The target is RsfS, a ribosomal silencing factor from Bacillota. The site spans a set of strands, neighbouring loops and a helical region, and mixes hydrophobic side chains with charged ones.

Target sequence: MENVKLDLVKKMIDEKKGENISVYDVSTTSPICSFIVIATIMNGRQGKAIADELQIIQEKLNERVKHLEGTEKDNWILIDLGDIIVHLFTQEERNRVNLDELIERVHKND

The binder is a nanobody of 113 residues, which starts as: QVQLQESGGGLVQPGGSLRLSCAASGTPISYSLLGWYRQAPGKERELVASIFFIWFEDYAESVEGRFTISRDNVKNTLYLQMNSLKPEDTAMYYCRDLRRNSWGQGTQVTVSS

Predicted structure:
Amino acid sequence: MENVKLDLVKKMIDEKKGENISVYDVSTTSPICSFIVIATIMNGRQGKAIADELQIIQEKLNERVKHLEGTEKDNWILIDLGDIIVHLFTQEERNRVNLDELIERVHKND
Amino acid sequence: QVQLQESGGGLVQPGGSLRLSCAASGTPISYSLLGWYRQAPGKERELVASIFFIWFEDYAESVEGRFTISRDNVKNTLYLQMNSLKPEDTAMYYCRDLRRNSWGQGTQVTVSS
Repeated sequence: MENVKLDLVKKMIDEKKGENISVYDVSTTSPICSFIVIATIMNGRQGKAIADELQIIQEKLNERVKHLEGTEKDNWILIDLGDIIVHLFTQEERNRVNLDELIERVHKND
Repeated sequence: QVQLQESGGGLVQPGGSLRLSCAASGTPISYSLLGWYRQAPGKERELVASIFFIWFEDYAESVEGRFTISRDNVKNTLYLQMNSLKPEDTAMYYCRDLRRNSWGQGTQVTVSS
């Protein structure tokens, strides 16, 4: 993916006070997307606010959100923007699931 | 709420094959991080294989090359194909949906001559 959309996504997460933003370039290993973005949120309300802004970005690019999973009450919100998949976790949930480590292992050992 | 039900375990000779199934109900599992875990007698439950979406497959070193995880989103079912089974693969096998922190009840796999 060209980085304009990725930059917009990262900026929006930062502006909404998402923290510890990790970006994984999976374009050489994934048949489905180019980037996975993982960020820490304080709660589901913040996560939902970020998701709503990501939908606005998608609409401005004449694209749509392919999938949204999670509500303002959840500790893990997933937003599939097509070429970028965004995962928002509370810190505790991020530690429990540790998707960062899973992605890193796949890249290192492939 | 998701409910998970494993099946396909049994007694098999070393070198044999089994295919485990985990039928899910209550919600689609297509965007979930799914995994197979196992617990041998006297040991801690350990991750065997996990799948995220349709291409992120990860395996424990002890089973890589022999086990294959997959899923069928239409049937809402997770699979574990186990080939070249060894006695050390003997364990209770569980499926798990990490997003919902849900576990199945388990299915016993016993590899013995």

Residues are numbered sequentially along each chain, not by an antibody scheme. All structures are models, and every effect on binding is computed from them rather than measured.

The first mutant, F56G in CDR2, is predicted to be harmless. F56 lies against target V26, I36, I103 and V106, whereas glycine only grazes V106. New contacts from binder L33 and F52 may offset the loss. The starting sequence remains the working design.

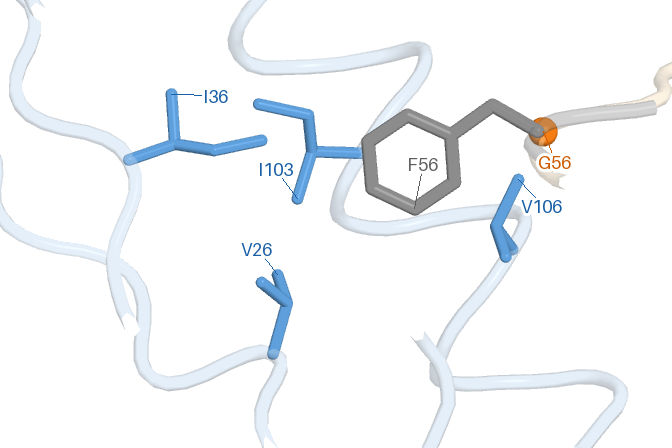
F56G is shown with the old side chain in gray, the new residue in orange and target V26, I36, I103 and V106 in blue. Only one of the repeated predictions is pictured each time, with dashes for its possible hydrogen bonds; a bond that most other predictions lack is treated as absent in the text.

S32H with I54D outperforms the working design in silico. In CDR1, S32 has no steady partner, while histidine reaches target E69, resting against it and forming a hydrogen bond. In CDR2, aspartate gives up the isoleucine's contact with target I32. The new polar bond is a plausible source of the gain, but the two substitutions are not separated. Both are carried forward.

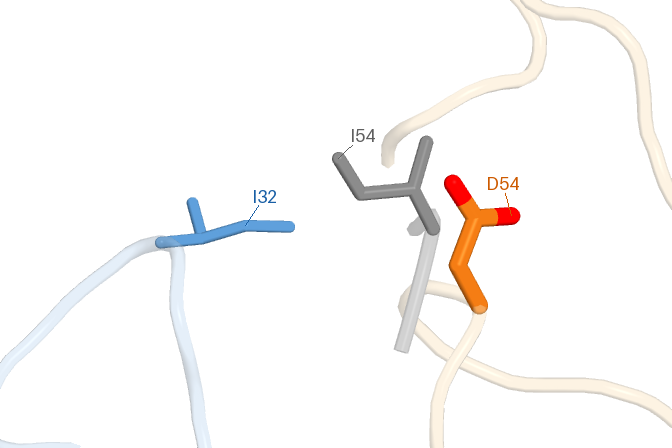
I54D is shown beside target I32.

F53Y with L98I scores level with the working design. Tyrosine keeps the ring's contacts with target I32 and I85 and adds a hydrogen bond to H87, to no net benefit. In CDR3, either residue at 98 bonds to target R96 through its backbone. Neither substitution is kept.

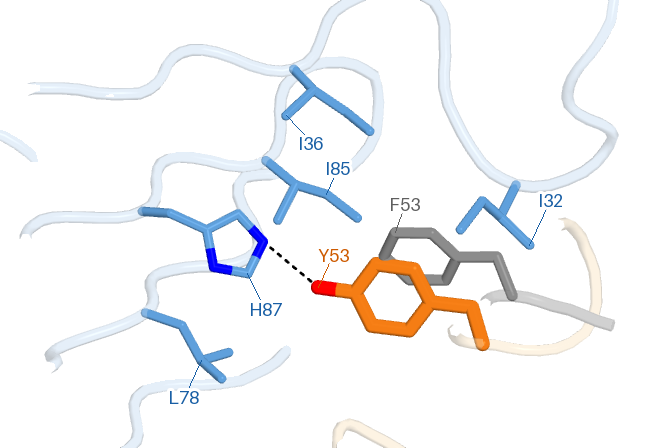
F53Y is shown among target I32, I85 and H87.

The triple substitution F53P, W55M and G at position 56 (F56G) is predicted to be helpful. The pose shifts as CDR2 sheds three aromatic rings. Position 53 moves from target I32 and I85 to L78, position 55 trades T29, S30 and I36 for P31, and position 56 leaves L102 and V106. Binder F52 now meets those two helix residues, and D54 reaches target I36. A slimmer loop may seat better, though no one substitution can take the credit. This becomes the working design.

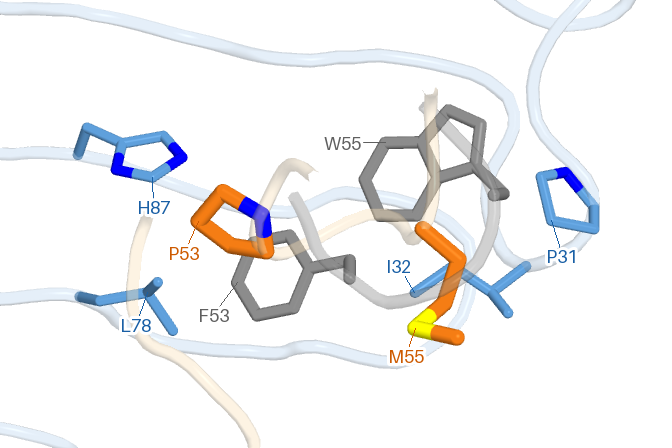
W55M and F53P are shown near target P31, I32, L78 and H87, with the old binder laid onto the new pose.

L98I alone scores far below the working design and is dropped. The backbone hydrogen bond to target R96 persists, and isoleucine adds contact with V97, so the contacts do not explain the loss.

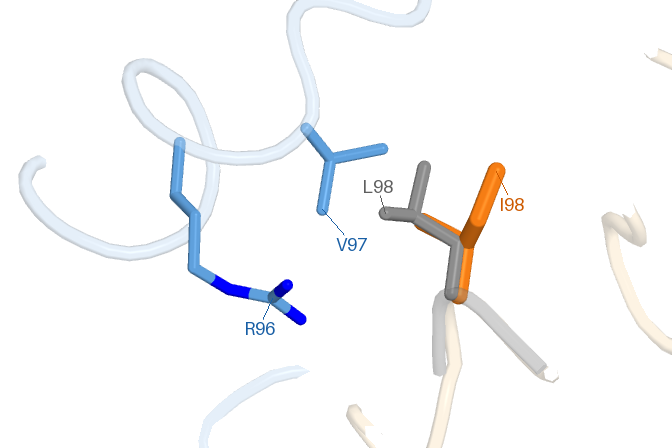
L98I is shown with target R96 and V97.

F52Y with D54T underperforms by a wide margin in silico. Tyrosine covers target L102 and V106 as phenylalanine does. Binder D54 touches target I32 and I36 and hydrogen-bonds to H107 and, through its backbone, to S30; threonine retains only I32. That points toward position 54, although the added hydroxyl at 52 may also cost something.

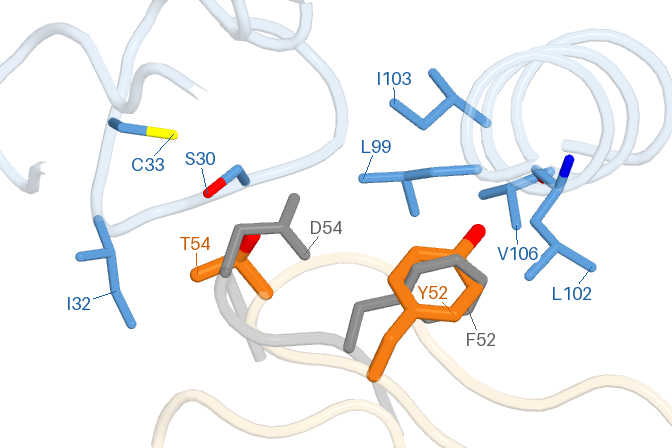
D54T and F52Y are shown with target S30, I32, L102 and V106.

F52L is predicted to be harmful. Leucine contacts target L99 in place of L102 and V106, while binder P53 loses target L78 and binder R99 loses its packing against target E69. The cost may lie in this wider rearrangement.

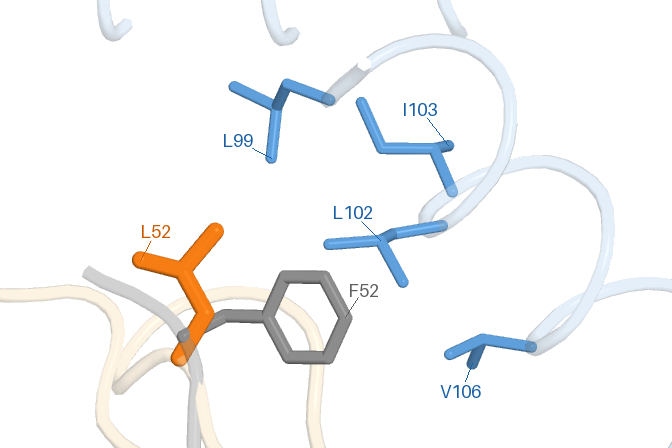
F52L is shown beside target L99, L102, I103 and V106.

D54S gives a poorer predicted binder. Serine preserves the backbone bond to target S30 and the contact with I32, but loses I36 and the hydrogen bond to H107. Aspartate's longer reach and its carboxylate, a good acceptor for histidine, may suit this spot better.

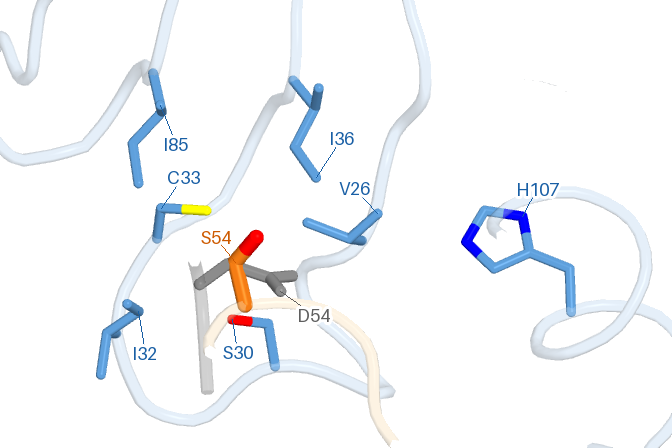
D54S is shown among target S30, I32, I36 and H107.

P53L with D54M scores far below the working design. Leucine leaves target L78 for H87 and L99, and methionine keeps only I32, with neither of the aspartate's hydrogen bonds. Lost polar bonding or the loss of proline's rigidity could be responsible.

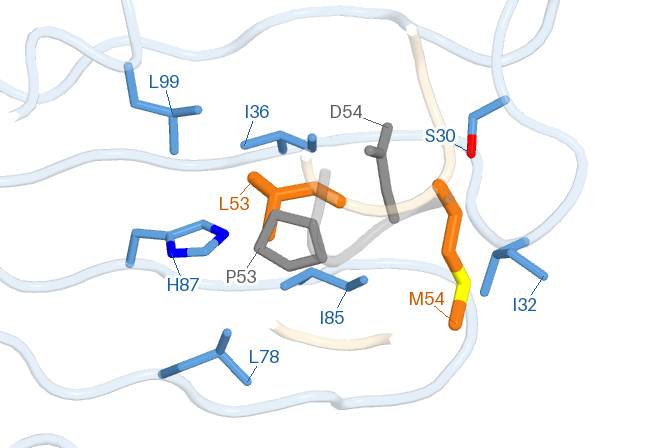
D54M and P53L are shown with target S30, I32, L78, H87 and L99.

Y31N with D54L is predicted to be very harmful. The mutant cannot be placed reliably on the target, so its contacts are unknown. Besides replacing D54, it removes a CDR1 tyrosine that lies across target H67, L78 and D80 and hydrogen-bonds to D80. Either loss could matter.

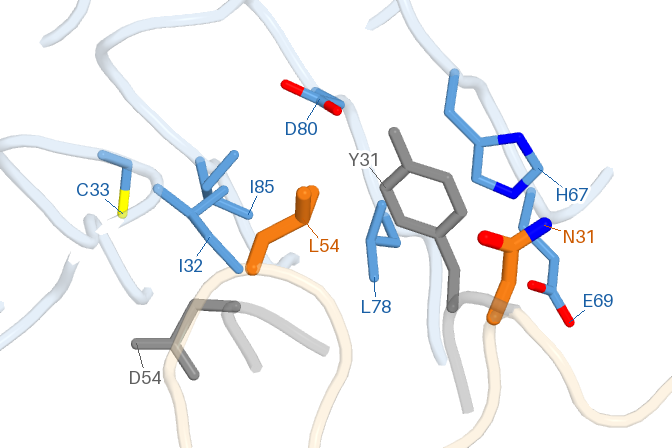
D54L and Y31N are shown with target I32, H67, L78 and D80.

L98I with R100K scores above the working design, which still dates from the triple substitution. Position 98 keeps its backbone bond to target R96, and neither arginine nor lysine at 100 has a steady partner. Binder H32 regains its packing against target E69, but the local contacts do not explain why the pair helps when L98I alone fares so poorly. Both substitutions are adopted.

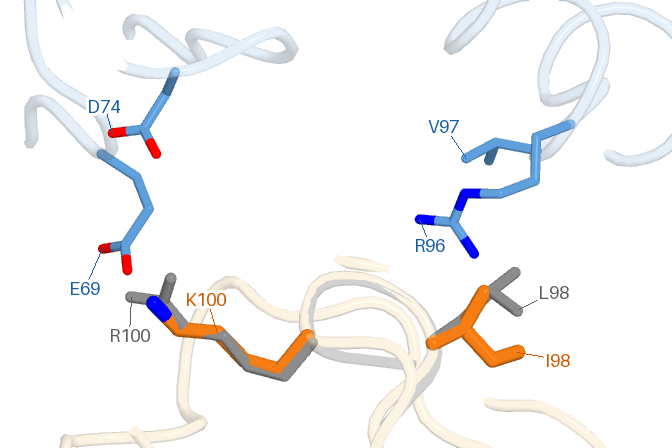
L98I and R100K are shown near target E69, D74, R96 and V97.

F52G yields a better predicted binder. The ring's contacts with target L102, I103 and V106 disappear and glycine makes no steady ones, while binder D58 gains L102. Since leucine at 52 is unfavorable in an earlier background, smaller is not simply better; removing the side chain altogether may let the loop settle differently. G52 joins the working design.

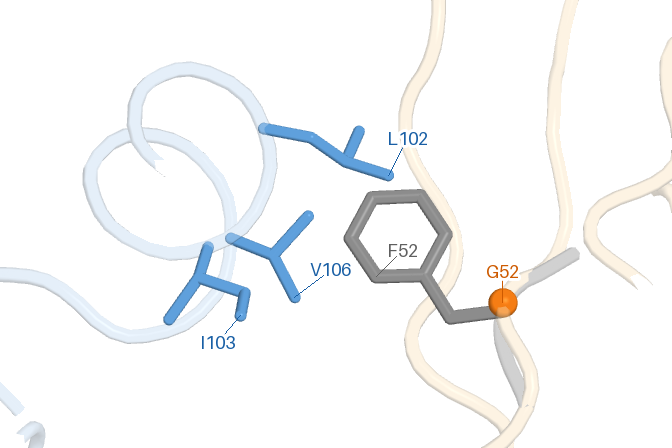
F52G is shown beside target L102, I103 and V106.

G56A underperforms in silico. Glycine only brushes target V106 and H107, whereas alanine sits against both. Elsewhere, binder L33 loses target L102 and binder R99 gains a salt bridge to target E69. In this pose, even a methyl group may nudge the binder away from its best fit.

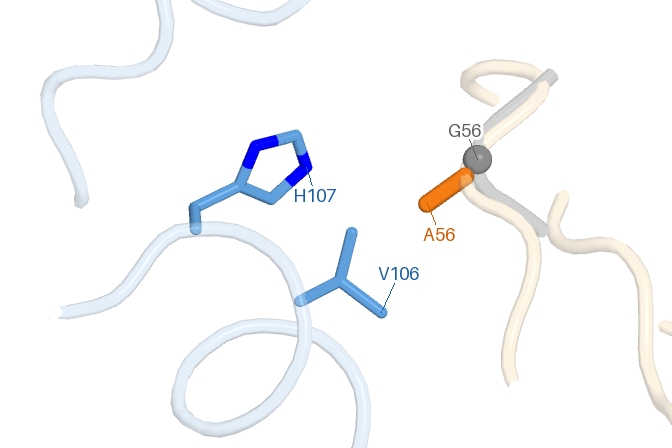
G56A is shown with target V106 and H107.

M55L is predicted to be harmless. Leucine turns a glancing contact with target I32 into a fuller one without evident benefit, and M55 stays.

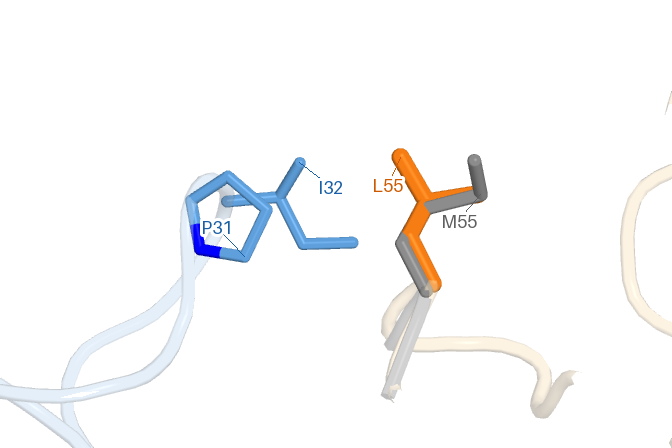
M55L is shown next to target P31 and I32.

P53L with R99S scores below the working design. Position 53 exchanges target L78 and H87 for I32. In CDR3, R99 lies along target E69 and W76 and hydrogen-bonds to the W76 backbone, while serine keeps only the packing against W76. Both substitutions remove contacts, so the cost cannot be assigned to either.

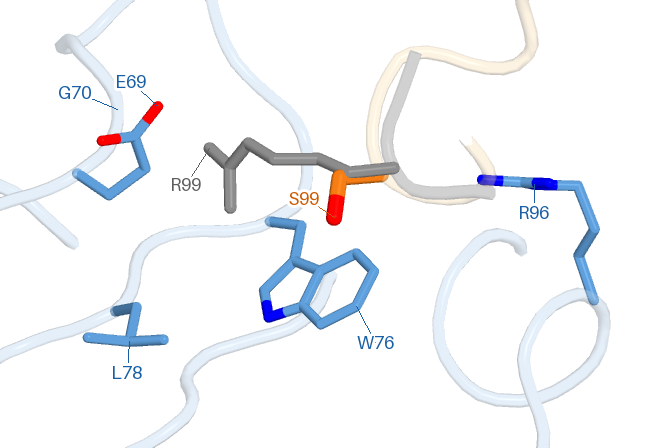
R99S is shown with target E69, G70 and W76.

Y31H with D54I makes a far poorer predicted binder. No dependable pose emerges to compare with Y31 on target H67, L78 and D80, or D54 on I32 and I36. The starting design docks with I54, which casts some suspicion on the loss of tyrosine, but CDR2 has changed considerably since then.

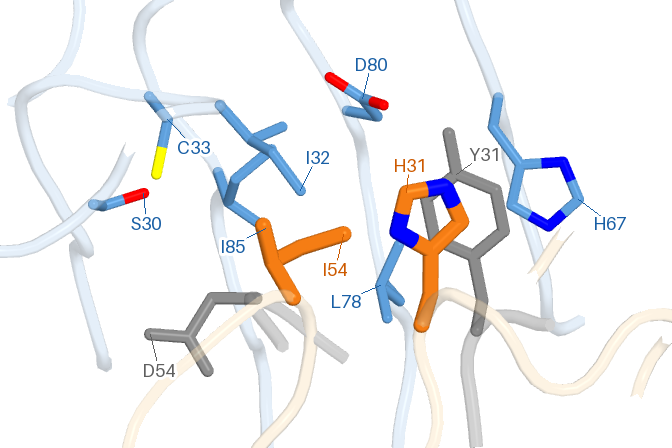
Y31H and D54I are shown with target I32, H67, L78 and D80.

R99L is predicted to be harmful. Leucine touches target W76 and F89 and bonds through its backbone to target R96, but loses E69 and the bond to the W76 backbone. The pose shifts, and binder D54 and D58 lose hydrophobic contacts. A long, positive hydrogen-bond donor appears to suit the space beside the acidic E69 better.

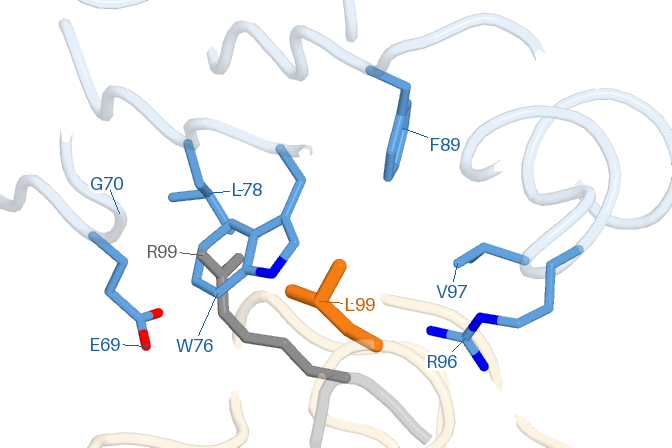
R99L is shown among target E69, W76, F89 and R96.

D58K with N101G scores far below the working design. Binder D58 rests against target L102, R105 and V106 and forms a salt bridge with R105, while N101 only skims target R96. The mutant has no trustworthy placement. Repulsion between lysine and R105 is a likely cause, though glycine could also loosen CDR3.

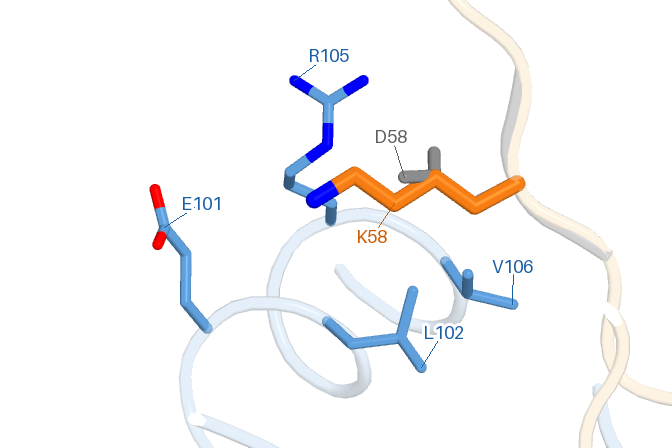
D58K is shown near target E101, L102, R105 and V106, with the mutant laid onto the earlier design's pose.

The best design overall is the one reached with F52G. It carries S32H, F52G, F53P, I54D, W55M, F56G, L98I and R100K, has a confidently modelled interface, and is a far better predicted binder than the start.

Final sequence: QVQLQESGGGLVQPGGSLRLSCAASGTPISYHLLGWYRQAPGKERELVASIGPDMGEDYAESVEGRFTISRDNVKNTLYLQMNSLKPEDTAMYYCRDIRKNSWGQGTQVTVSS

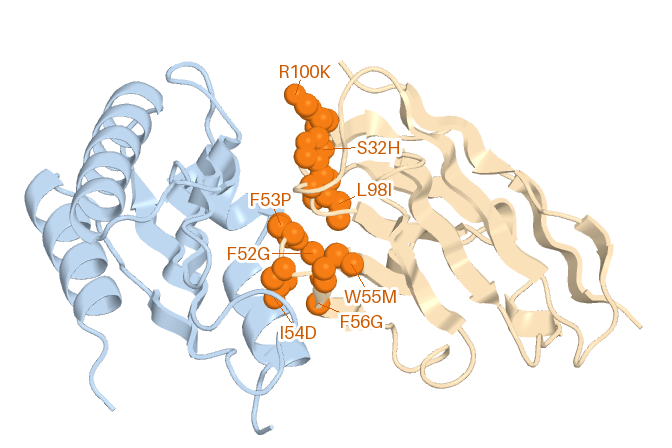
The final complex is shown with the target in pale blue, the binder in pale orange and the side chains that differ from the start as orange spheres.

On the target's strands, the predictions favor side chains that both pack and hydrogen-bond: binder Y31 at target H67, L78 and D80, binder H32 at E69, and binder R99 at E69 and W76. Toward the helices, they favor an acid at binder 58 facing target R105, with L33 bridging target W76 and L102 and the backbone of 98 bonding to target R96. The evidence for positions 31, 32 and 58 comes from paired substitutions, L33 is untested, and I98 is favored only together with K100.

In CDR2, the predictions favor a compact loop over an aromatic one: glycine at 52 and 56, proline at 53 against target L78 and H87, and aspartate at 54 by target I32 and I36, with either methionine or leucine at 55. They argue against replacing Y31 or D54, shortening R99, reversing the charge at 58, or adding a side chain at 56 once the loop is compact. Extra hydrophobic contact alone is a poor guide to predicted binding at this site.